# Interface replacements in a minibinder against a Rhizobium winged helix-turn-helix protein

The starting design was a 64-residue minibinder of three helices, modelled against a winged helix-turn-helix domain-containing protein from Rhizobium.

Target sequence: MSFDEKPVRIDVVPKFKLTVDHSAHAVWVDHPTGSKVLNLTRMEFKLVDCMARHPGRMYERDELIAYCCPESETLHRTIDSHMSNLRSELAAAGARCLLVTVWGSGYKLDIETGVYFVSPRG

Starting binder: MSPEEKERLKEIGQMIQQNMDTDEGMELFAKVLKSHKKELKKLFKENGAEKDFKKLMKRYKKQQ

Here is the predicted structure of the unmutated complex.
């Protein structure tokens, strides 16, 4: 199989802002067409929180399991299911490009700027 | 399939997934689907993208 042509690469940074709110346990995306809260499980919130702390860093599945599920044996399929749900929520918010699956390796959050954290008070 | 061909199919699959909301991504999917459907589906599943494969197939069938 041969593919001689590729899409022209366009810089996609940074029309999005991502907020991880530890007070509300919520994540939302801001972009030119509006703001949308992502409908995430507790595990999906932890996965976004983990990746958002080091944007652009590729995380292997075992690494994500160790950070997010240290007390239980979590299968790669479980992480993949959570990431698929996260991708669907991002796509619904017009922000599919933020979650990159690096085939054969893992996942990364492809945003270098525009990540914000809201800490719980006290 | 040779190791080189399998690695190339992975690269193409990743491109399809990342660009699945574009005409270019759908065109690439349709091209690969014609000759490598079984292998492409397997690779999507192995990389946690089975739902994306189903969405691409739905769109592909709608366009026929």
């Amino acid at each position: 199989m041969s593919f001689d042509e590729k899409p022209v690469r366009i810089d996609v940074v940074p029309k999005f802002k991502l907020t991880v709110d530890h007070s509300a346990h919520a994540v939302w995306v801001d972009h030119p067409t509006g703001s949308k809260v992502l409908n995430l499980t507790r595990m999906e919130f932890k996965l976004v929180d983990c990746m958002a702390r080091h944007p652009g860093r590729m995380y292997e599945r075992d690494e994500l399991i160790a950070y997010c599920c240290p007390e239980s044996e979590t299968l790669h399929r479980t992480i993949d299911s959570h990431m698929s749900n996260l991708r669907s929520e991002l796509a619904a918010a017009g922000a599919r490009c933020l979650l990159v699956t690096v085939w054969g390796s893992g996942y990364k959050l492809d945003i270098e700027t525009g990540v914000y954290f809201v800490s719980p008070r006290g | 399939m040779s190791p080189e061909e399998k690695e190339r199919l992975k690269e193409i699959g990743q491109m399809i997934q990342q660009n699945m909301d574009t005409d270019e991504g759908m065109e690439l999917f349709a091209k690969v689907l014609k000759s490598h459907k079984k292998e492409l589906k397997k690779l999507f599943k192995e990389n946690g993208a089975e739902k994306d494969f189903k969405k691409l197939m739905k769109r592909y069938k709608k366009q026929q």

Every structure and outcome here came from prediction, and nothing was measured at the bench.

The binder gathered Gln14 and Gln17 from helix 1, and Leu43, Phe44 and Asn47 from helix 2, around Trp103 in a target loop. Its loop residues Met20 and Asp21 met target Arg96. From helix 3, Lys51 hydrogen-bonded to target Asn85, and Asp52 paired with target Arg87 and Arg96. Binder Ile12, Leu28 and Val32 lay against target Phe3. Each mutant was built on the best design so far, called the parent, and compared with it.

## L43F/K55F

Binder Leu43 rested on target Trp103, while Lys55 sat near the like charge of target Arg96. Making both phenylalanine was predicted to diminish binding. The mutant could not be placed reliably, so any relief of repulsion may have been outweighed by the cost of fitting bulky rings.

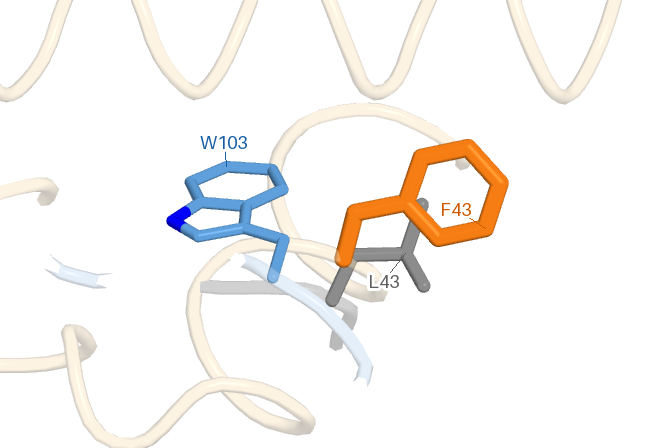
L43F beside target Trp103, with the old side chain in gray, the new one in orange and the target in blue. Throughout, dashed lines are the polar contacts of just the one model drawn; the text follows the consensus of the predictions, so the two can differ.

## F44L/D52G/K55M

In the parent, Phe44 touched target Trp103, Asp52 formed salt bridges with target Arg87 and Arg96, and Lys55 lay near that same Arg96. The mutant underperformed badly in silico and had no dependable binding mode. Glycine removes the carboxylate and tends to loosen helices, while leucine gives up an aromatic face; either could have contributed.

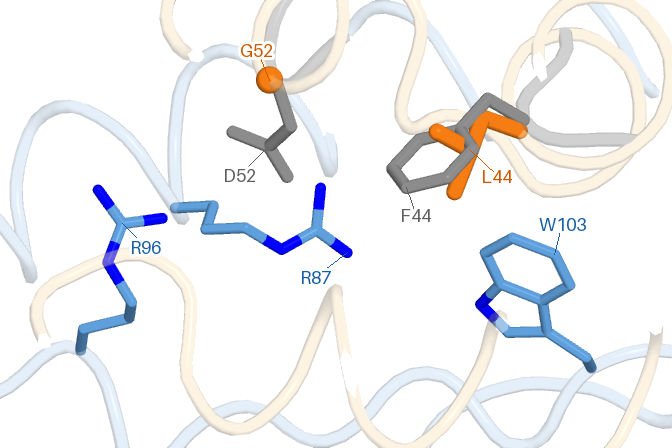
D52G and F44L laid onto the parent's pose, with target Arg87, Arg96 and Trp103.

## Q14L/D21T/L43F

Binder Gln14 and Leu43 flanked target Trp103, the glutamine also bonding to its backbone, and Asp21 paired with target Arg96. These replacements were predicted to diminish binding sharply. No trustworthy complex emerged, though a lost hydrogen bond, a lost charge pair and crowding by phenylalanine were all plausible causes.

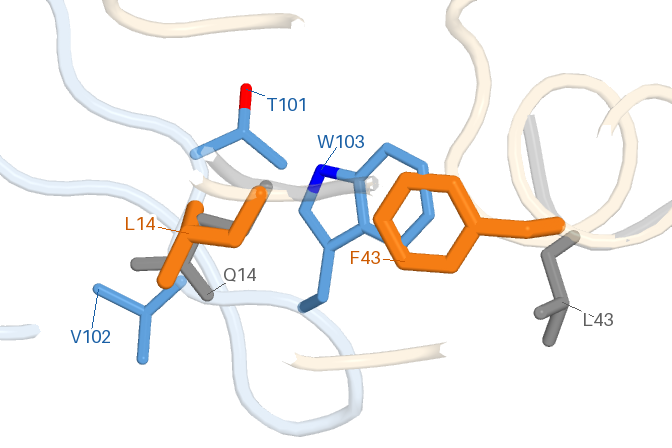
Q14L and L43F superposed on the parent's pose, near target Thr101, Val102 and Trp103.

## R8V/L9F/Q14I

On helix 1, Arg8 grazed target Met1, Leu9 had no lasting partner, and Gln14 held the backbone of target Trp103. In silico, the mutant fell far below the parent. Its placement was uncertain. Isoleucine cannot supply the amide's hydrogen bond, and the new beta-branched residues may also have weakened the helix.

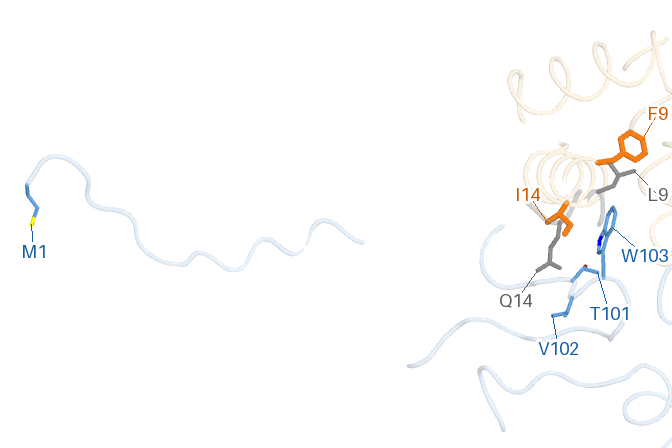
Q14I and L9F with target Met1, Thr101, Val102 and Trp103.

## L33M/A49D/K51R

Neither Leu33 on helix 2 nor Ala49 on helix 3 consistently reached the target, whereas Lys51 bonded to target Asn85. This mutant outperformed the parent in silico and took its place.

Asp49 formed a salt bridge with target Arg87 and hydrogen bonds to Thr101 and Trp103. Arg51 lay along target Ser84, bonding to it and to Asn85, while Met33 stayed out of contact. Elsewhere, binder Lys10 reached target Trp103, and backbone hydrogen bonds linked Gln17 to target Arg96 and Asn47 to target Arg61. Binder Gln17 lost its bond to the tryptophan, and Asp21 its salt bridge. A carboxylate among a cation and hydrogen-bond donors seemed a good match, but no replacement was tested alone.

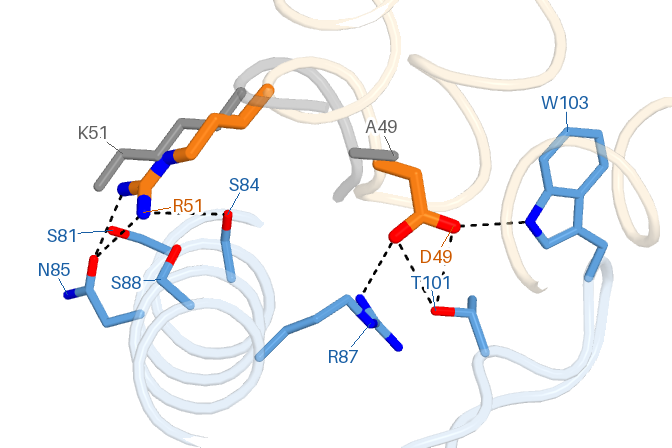
K51R and A49D with target Ser84, Asn85, Arg87, Thr101 and Trp103.

## R8M/D21W/H36F

Binder Arg8 brushed target Phe3, Glu5 and Lys6, Asp21 only skimmed target Arg96, and His36 leaned on target Met1. Together the replacements were predicted to diminish binding greatly. With no reliable complex, contacts offered no explanation, although all three traded a polar side chain for a more hydrophobic one.

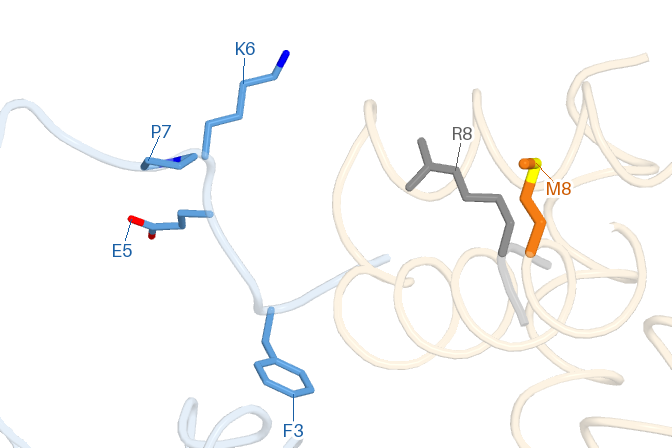
R8M near target Phe3, Glu5, Lys6 and Pro7.

## Q18N/R51K

Binder Gln18 sat against target Val100, and Arg51 bonded to target Ser84 and Asn85. The pair underperformed by a wide margin in silico, leaving the docking unresolved. Both replacements kept similar chemistry with less reach. Since the starting design had docked with Lys51, the shorter Asn18 or the combination was the likelier cause.

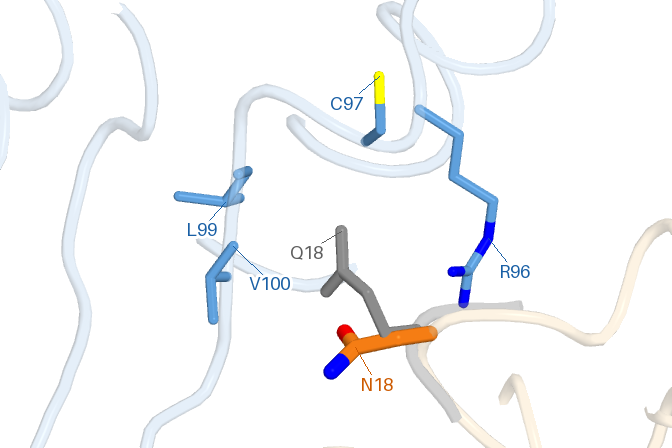
Q18N with target Arg96, Cys97, Leu99 and Val100.

## N19D/L43M/D49P

Binder Asn19 had no regular contact, Leu43 touched target Trp103, and Asp49 linked target Arg87, Thr101 and Trp103. Predicted binding was greatly diminished.

Met43 kept the tryptophan contact and Asp19 just reached target Arg96, but Pro49 lay against target Asp80 and Ser84 with none of the aspartate's polar bonds. Binder Gln17 and Gln18 found new contacts, while target Arg96 lost its packing with Met20 and its salt bridge with Asp52. Removing the Asp49 network probably contributed to this rearrangement.

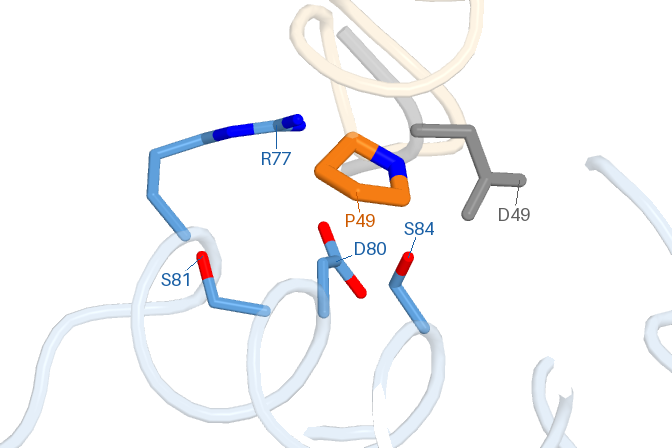
D49P with target Arg77, Asp80, Ser81 and Ser84, the parent laid onto the mutant's pose.

## I12R/Q17H/M20F

Binder Ile12 contacted target Phe3. Gln17 touched target Trp103 and shared a backbone hydrogen bond with target Arg96, against which Met20 also rested. The set was predicted to boost binding and became the parent.

The binder shifted on the target. His17 hydrogen-bonded to target Arg96, Phe20 lay against that arginine, and Gln14 gained a bond to the backbone of target Thr101. Arg12 made no persistent contact, suggesting that the old isoleucine contact was dispensable. Aromatic rings suit arginine's flat, charged end, which may have helped, though the effects were not separable.

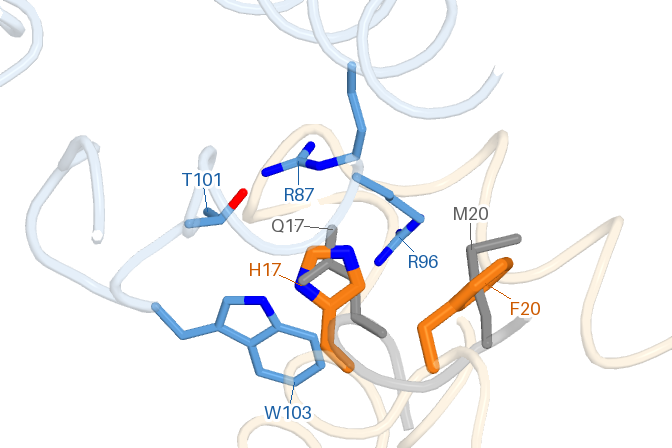
Q17H and M20F with target Arg87, Arg96, Thr101 and Trp103.

## F44H/G48A/R51E

Binder Phe44 met target Trp103, the loop residue Gly48 lightly touched target Arg61, Asp80 and Tyr107, and Arg51 now bonded to target Ser84, Asn85 and Ser88. The mutant underperformed severely in silico and found no convincing pose. Reversed charge, a more polar ring and an added methyl in the turn could each have played a part.

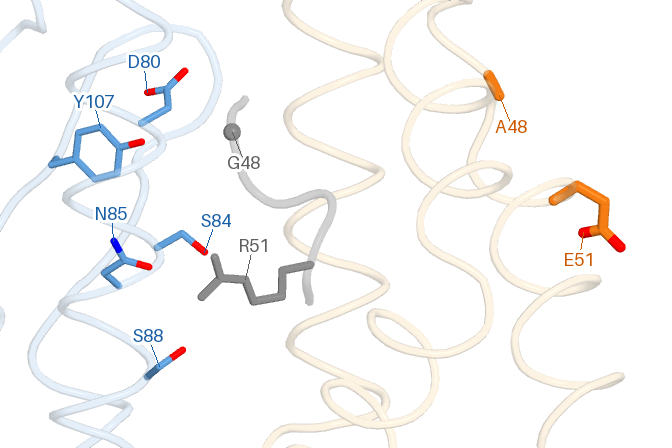
R51E and G48A overlaid on the parent's pose, with target Asp80, Ser84, Asn85, Ser88 and Tyr107.

## E11A/F20M/R51K

Binder Glu11 lacked a stable contact, Phe20 lay on target Arg96, and Arg51 engaged target Ser84, Asn85 and Ser88. Predicted binding was essentially unchanged, and the parent was kept.

Ala11 remained uninvolved, Met20 still covered the target arginine, and Lys51 only grazed target Ser84 and Asn85. New packing of His17 on target Arg87 and Gln18 on target Val100 may have compensated. In this setting, neither the Phe20 ring nor the Arg51 hydrogen bonds appeared essential.

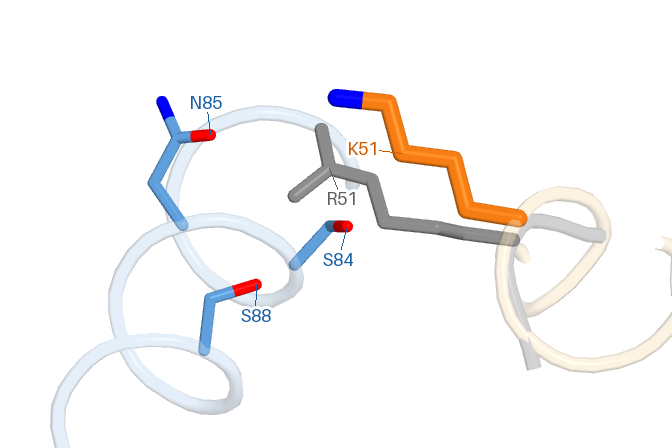
R51K beside target Ser84, Asn85 and Ser88.

## Q14I/N47L/R51Q

Binder Gln14 bonded to the target backbone at Thr101 and Trp103. Asn47 touched that tryptophan and bonded to target Arg61 and Gly104, while Arg51 held the target helix around Ser84. The replacements were predicted to diminish binding steeply, and no clear arrangement emerged. Hydrocarbons in place of the amides probably left target backbone groups without partners.

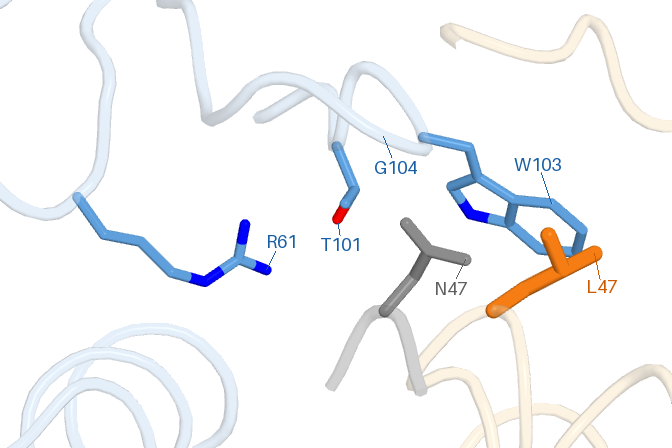
N47L laid onto the parent's pose, with target Arg61, Thr101, Trp103 and Gly104.

## F44N/D49H

Binder Phe44 and Asp49 both met target Trp103, with the aspartate also holding target Arg87 and Thr101. In silico this pair greatly underperformed the parent. It could not be docked with confidence, perhaps because asparagine offers little nonpolar surface and histidine no negative charge.

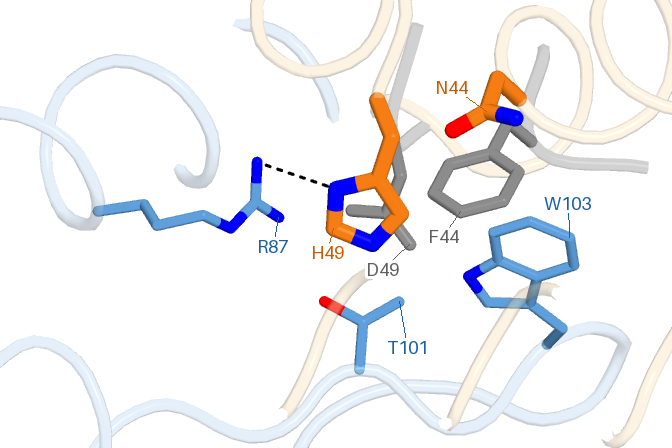
D49H and F44N with target Arg87, Thr101 and Trp103.

## L43Y/R51E

Binder Leu43 bordered target Trp103, and Arg51 bonded to target Ser84, Asn85 and Ser88. A large loss of binding was predicted.

Tyr43 still touched the tryptophan, but binder Lys10 no longer did, and Glu51 kept only a faint contact with target Ser84. Lysine had given up the same hydrogen bonds without a net penalty, so the negative charge, the bulkier tyrosine or both were more likely responsible.

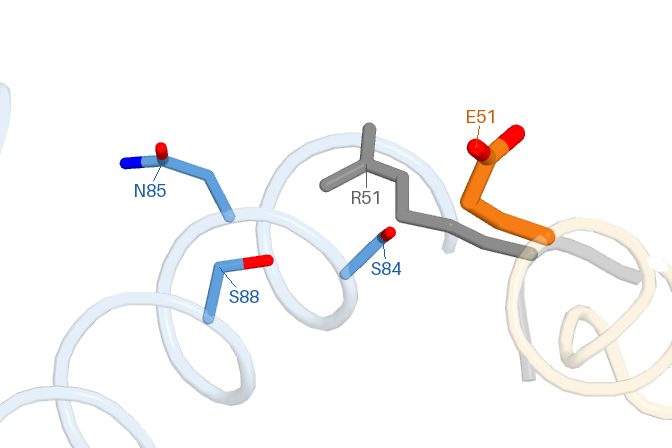
R51E beside target Ser84, Asn85 and Ser88.

## D21E/F44M/R51N

Binder Asp21 skimmed target Arg96, Phe44 pressed on target Trp103, and Arg51 ran along target Ser84. This mutant underperformed heavily in silico, with no settled position on the target. Flexible methionine may have been a poor substitute for the ring, and asparagine lacks arginine's reach and charge.

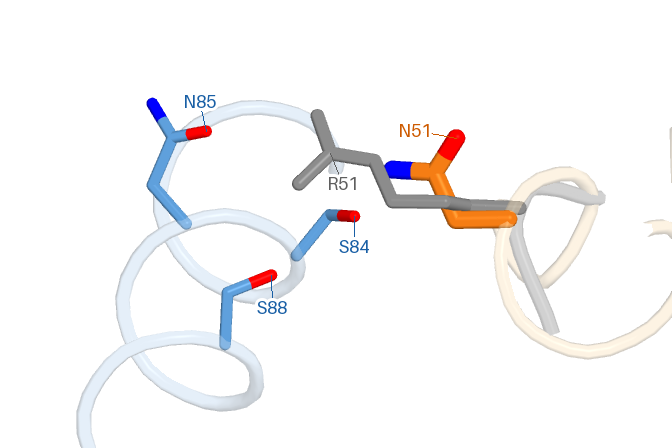
R51N superposed on the parent's pose, with target Ser84, Asn85 and Ser88.

## L43H/F44M/G48Q

Binder Leu43 and Phe44 formed a nonpolar wall beside target Trp103, and Gly48 passed close to target Arg61, Asp80 and Tyr107. Changing all three was predicted to diminish binding drastically. The new contacts could not be trusted, but the wall may have weakened, or the turn may have lacked room for glutamine.

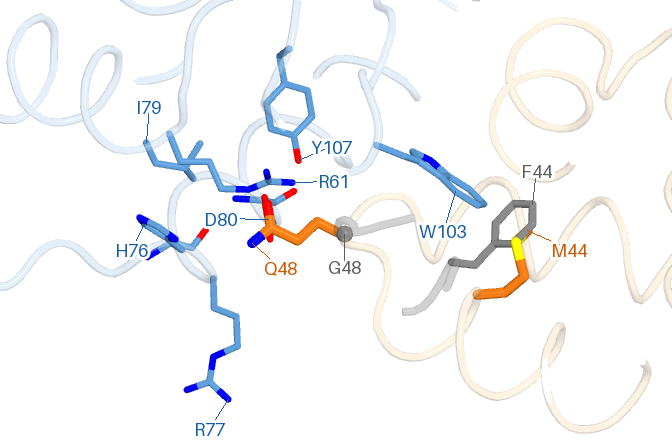
G48Q and F44M overlaid on the parent's pose, with target residues including Arg61, Asp80, Trp103 and Tyr107.

## F44P/N47Q/D49E

Binder Phe44, Asn47 and Asp49 all contacted target Trp103, with Asn47 also bonding to target Arg61 and Gly104, and Asp49 to target Arg87 and Thr101. The mutant trailed far behind the parent in silico and gave no credible complex. Proline probably disturbed helix 2, and the longer amide and acid may have overshot their partners.

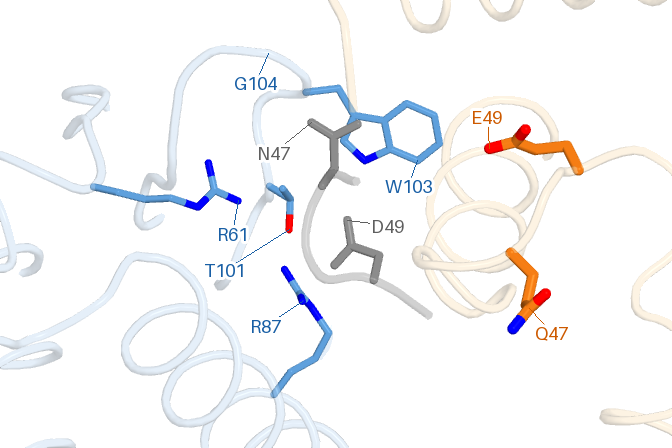
D49E and N47Q laid onto the parent's pose, with target Arg61, Arg87, Thr101, Trp103 and Gly104.

## K10F/E39Y

Lys10 on helix 1 lay against target Trp103 and bonded to its backbone, while Glu39 on helix 2 had no sustained contact. The mutant outperformed the parent in silico and was carried forward.

Phe10 met the tryptophan without that hydrogen bond, and Tyr39 stayed off the interface. Binder Gln14 lost its bond to target Thr101, and Lys55 again approached target Arg96. Aromatic packing may have outweighed these costs, although an indirect effect of Tyr39 could not be excluded.

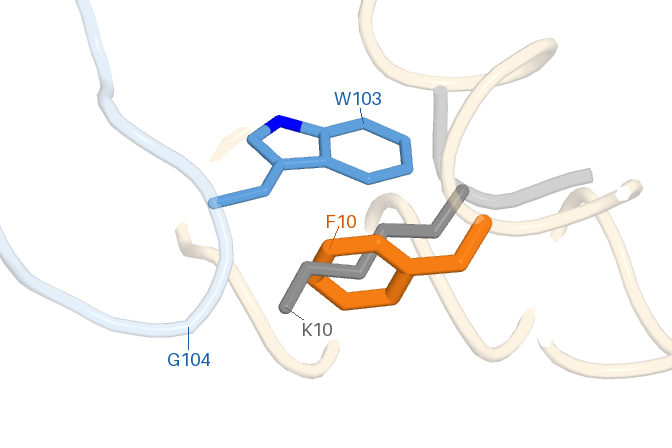
K10F with target Trp103 and Gly104.

## The final design and what the predictions favored

The best design carried K10F/I12R/Q17H/M20F/L33M/E39Y/A49D/K51R. It far outperformed the start in silico, and its interface was modelled with confidence.

Final binder: MSPEEKERLFERGQMIHQNFDTDEGMELFAKVMKSHKKYLKKLFKENGDERDFKKLMKRYKKQQ

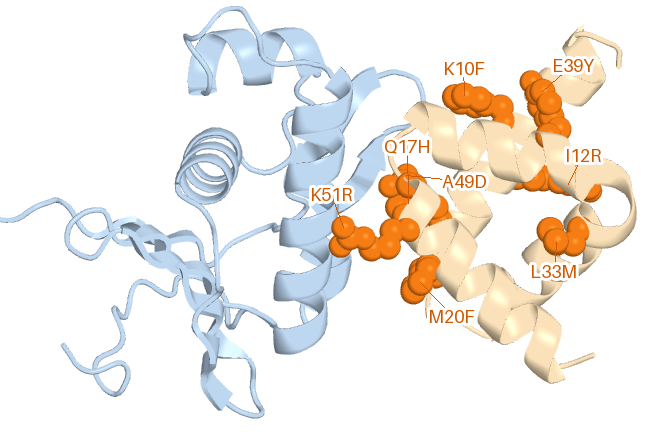
The whole final complex, with the target pale blue, the binder pale orange and side chains that differ from the start as orange spheres.

The predictions favored a binder that enclosed target Trp103 with nonpolar side chains (Phe10, Leu43 and Phe44) and used amides (Gln14 and Asn47) to bond to that loop's backbone. They also favored short acids facing the target's arginines: Asp49 for Arg87, with further bonds to target Thr101 and Trp103, and Asp52 for Arg96. Phenylalanine or methionine at binder position 20 covered target Arg96. Position 51 suited a long, positive side chain beside target Ser84, Asn85 and Ser88, with arginine making the fuller contacts and lysine tolerated in one combination.

Every mutant that replaced binder Gln14, Leu43, Phe44, Asn47, Gly48, Asp49 or Asp52 underperformed in silico, as did those with an acid or a neutral amide at position 51. Because replacements always came in groups, the predictions argued against these changes without establishing the cost of any one alone.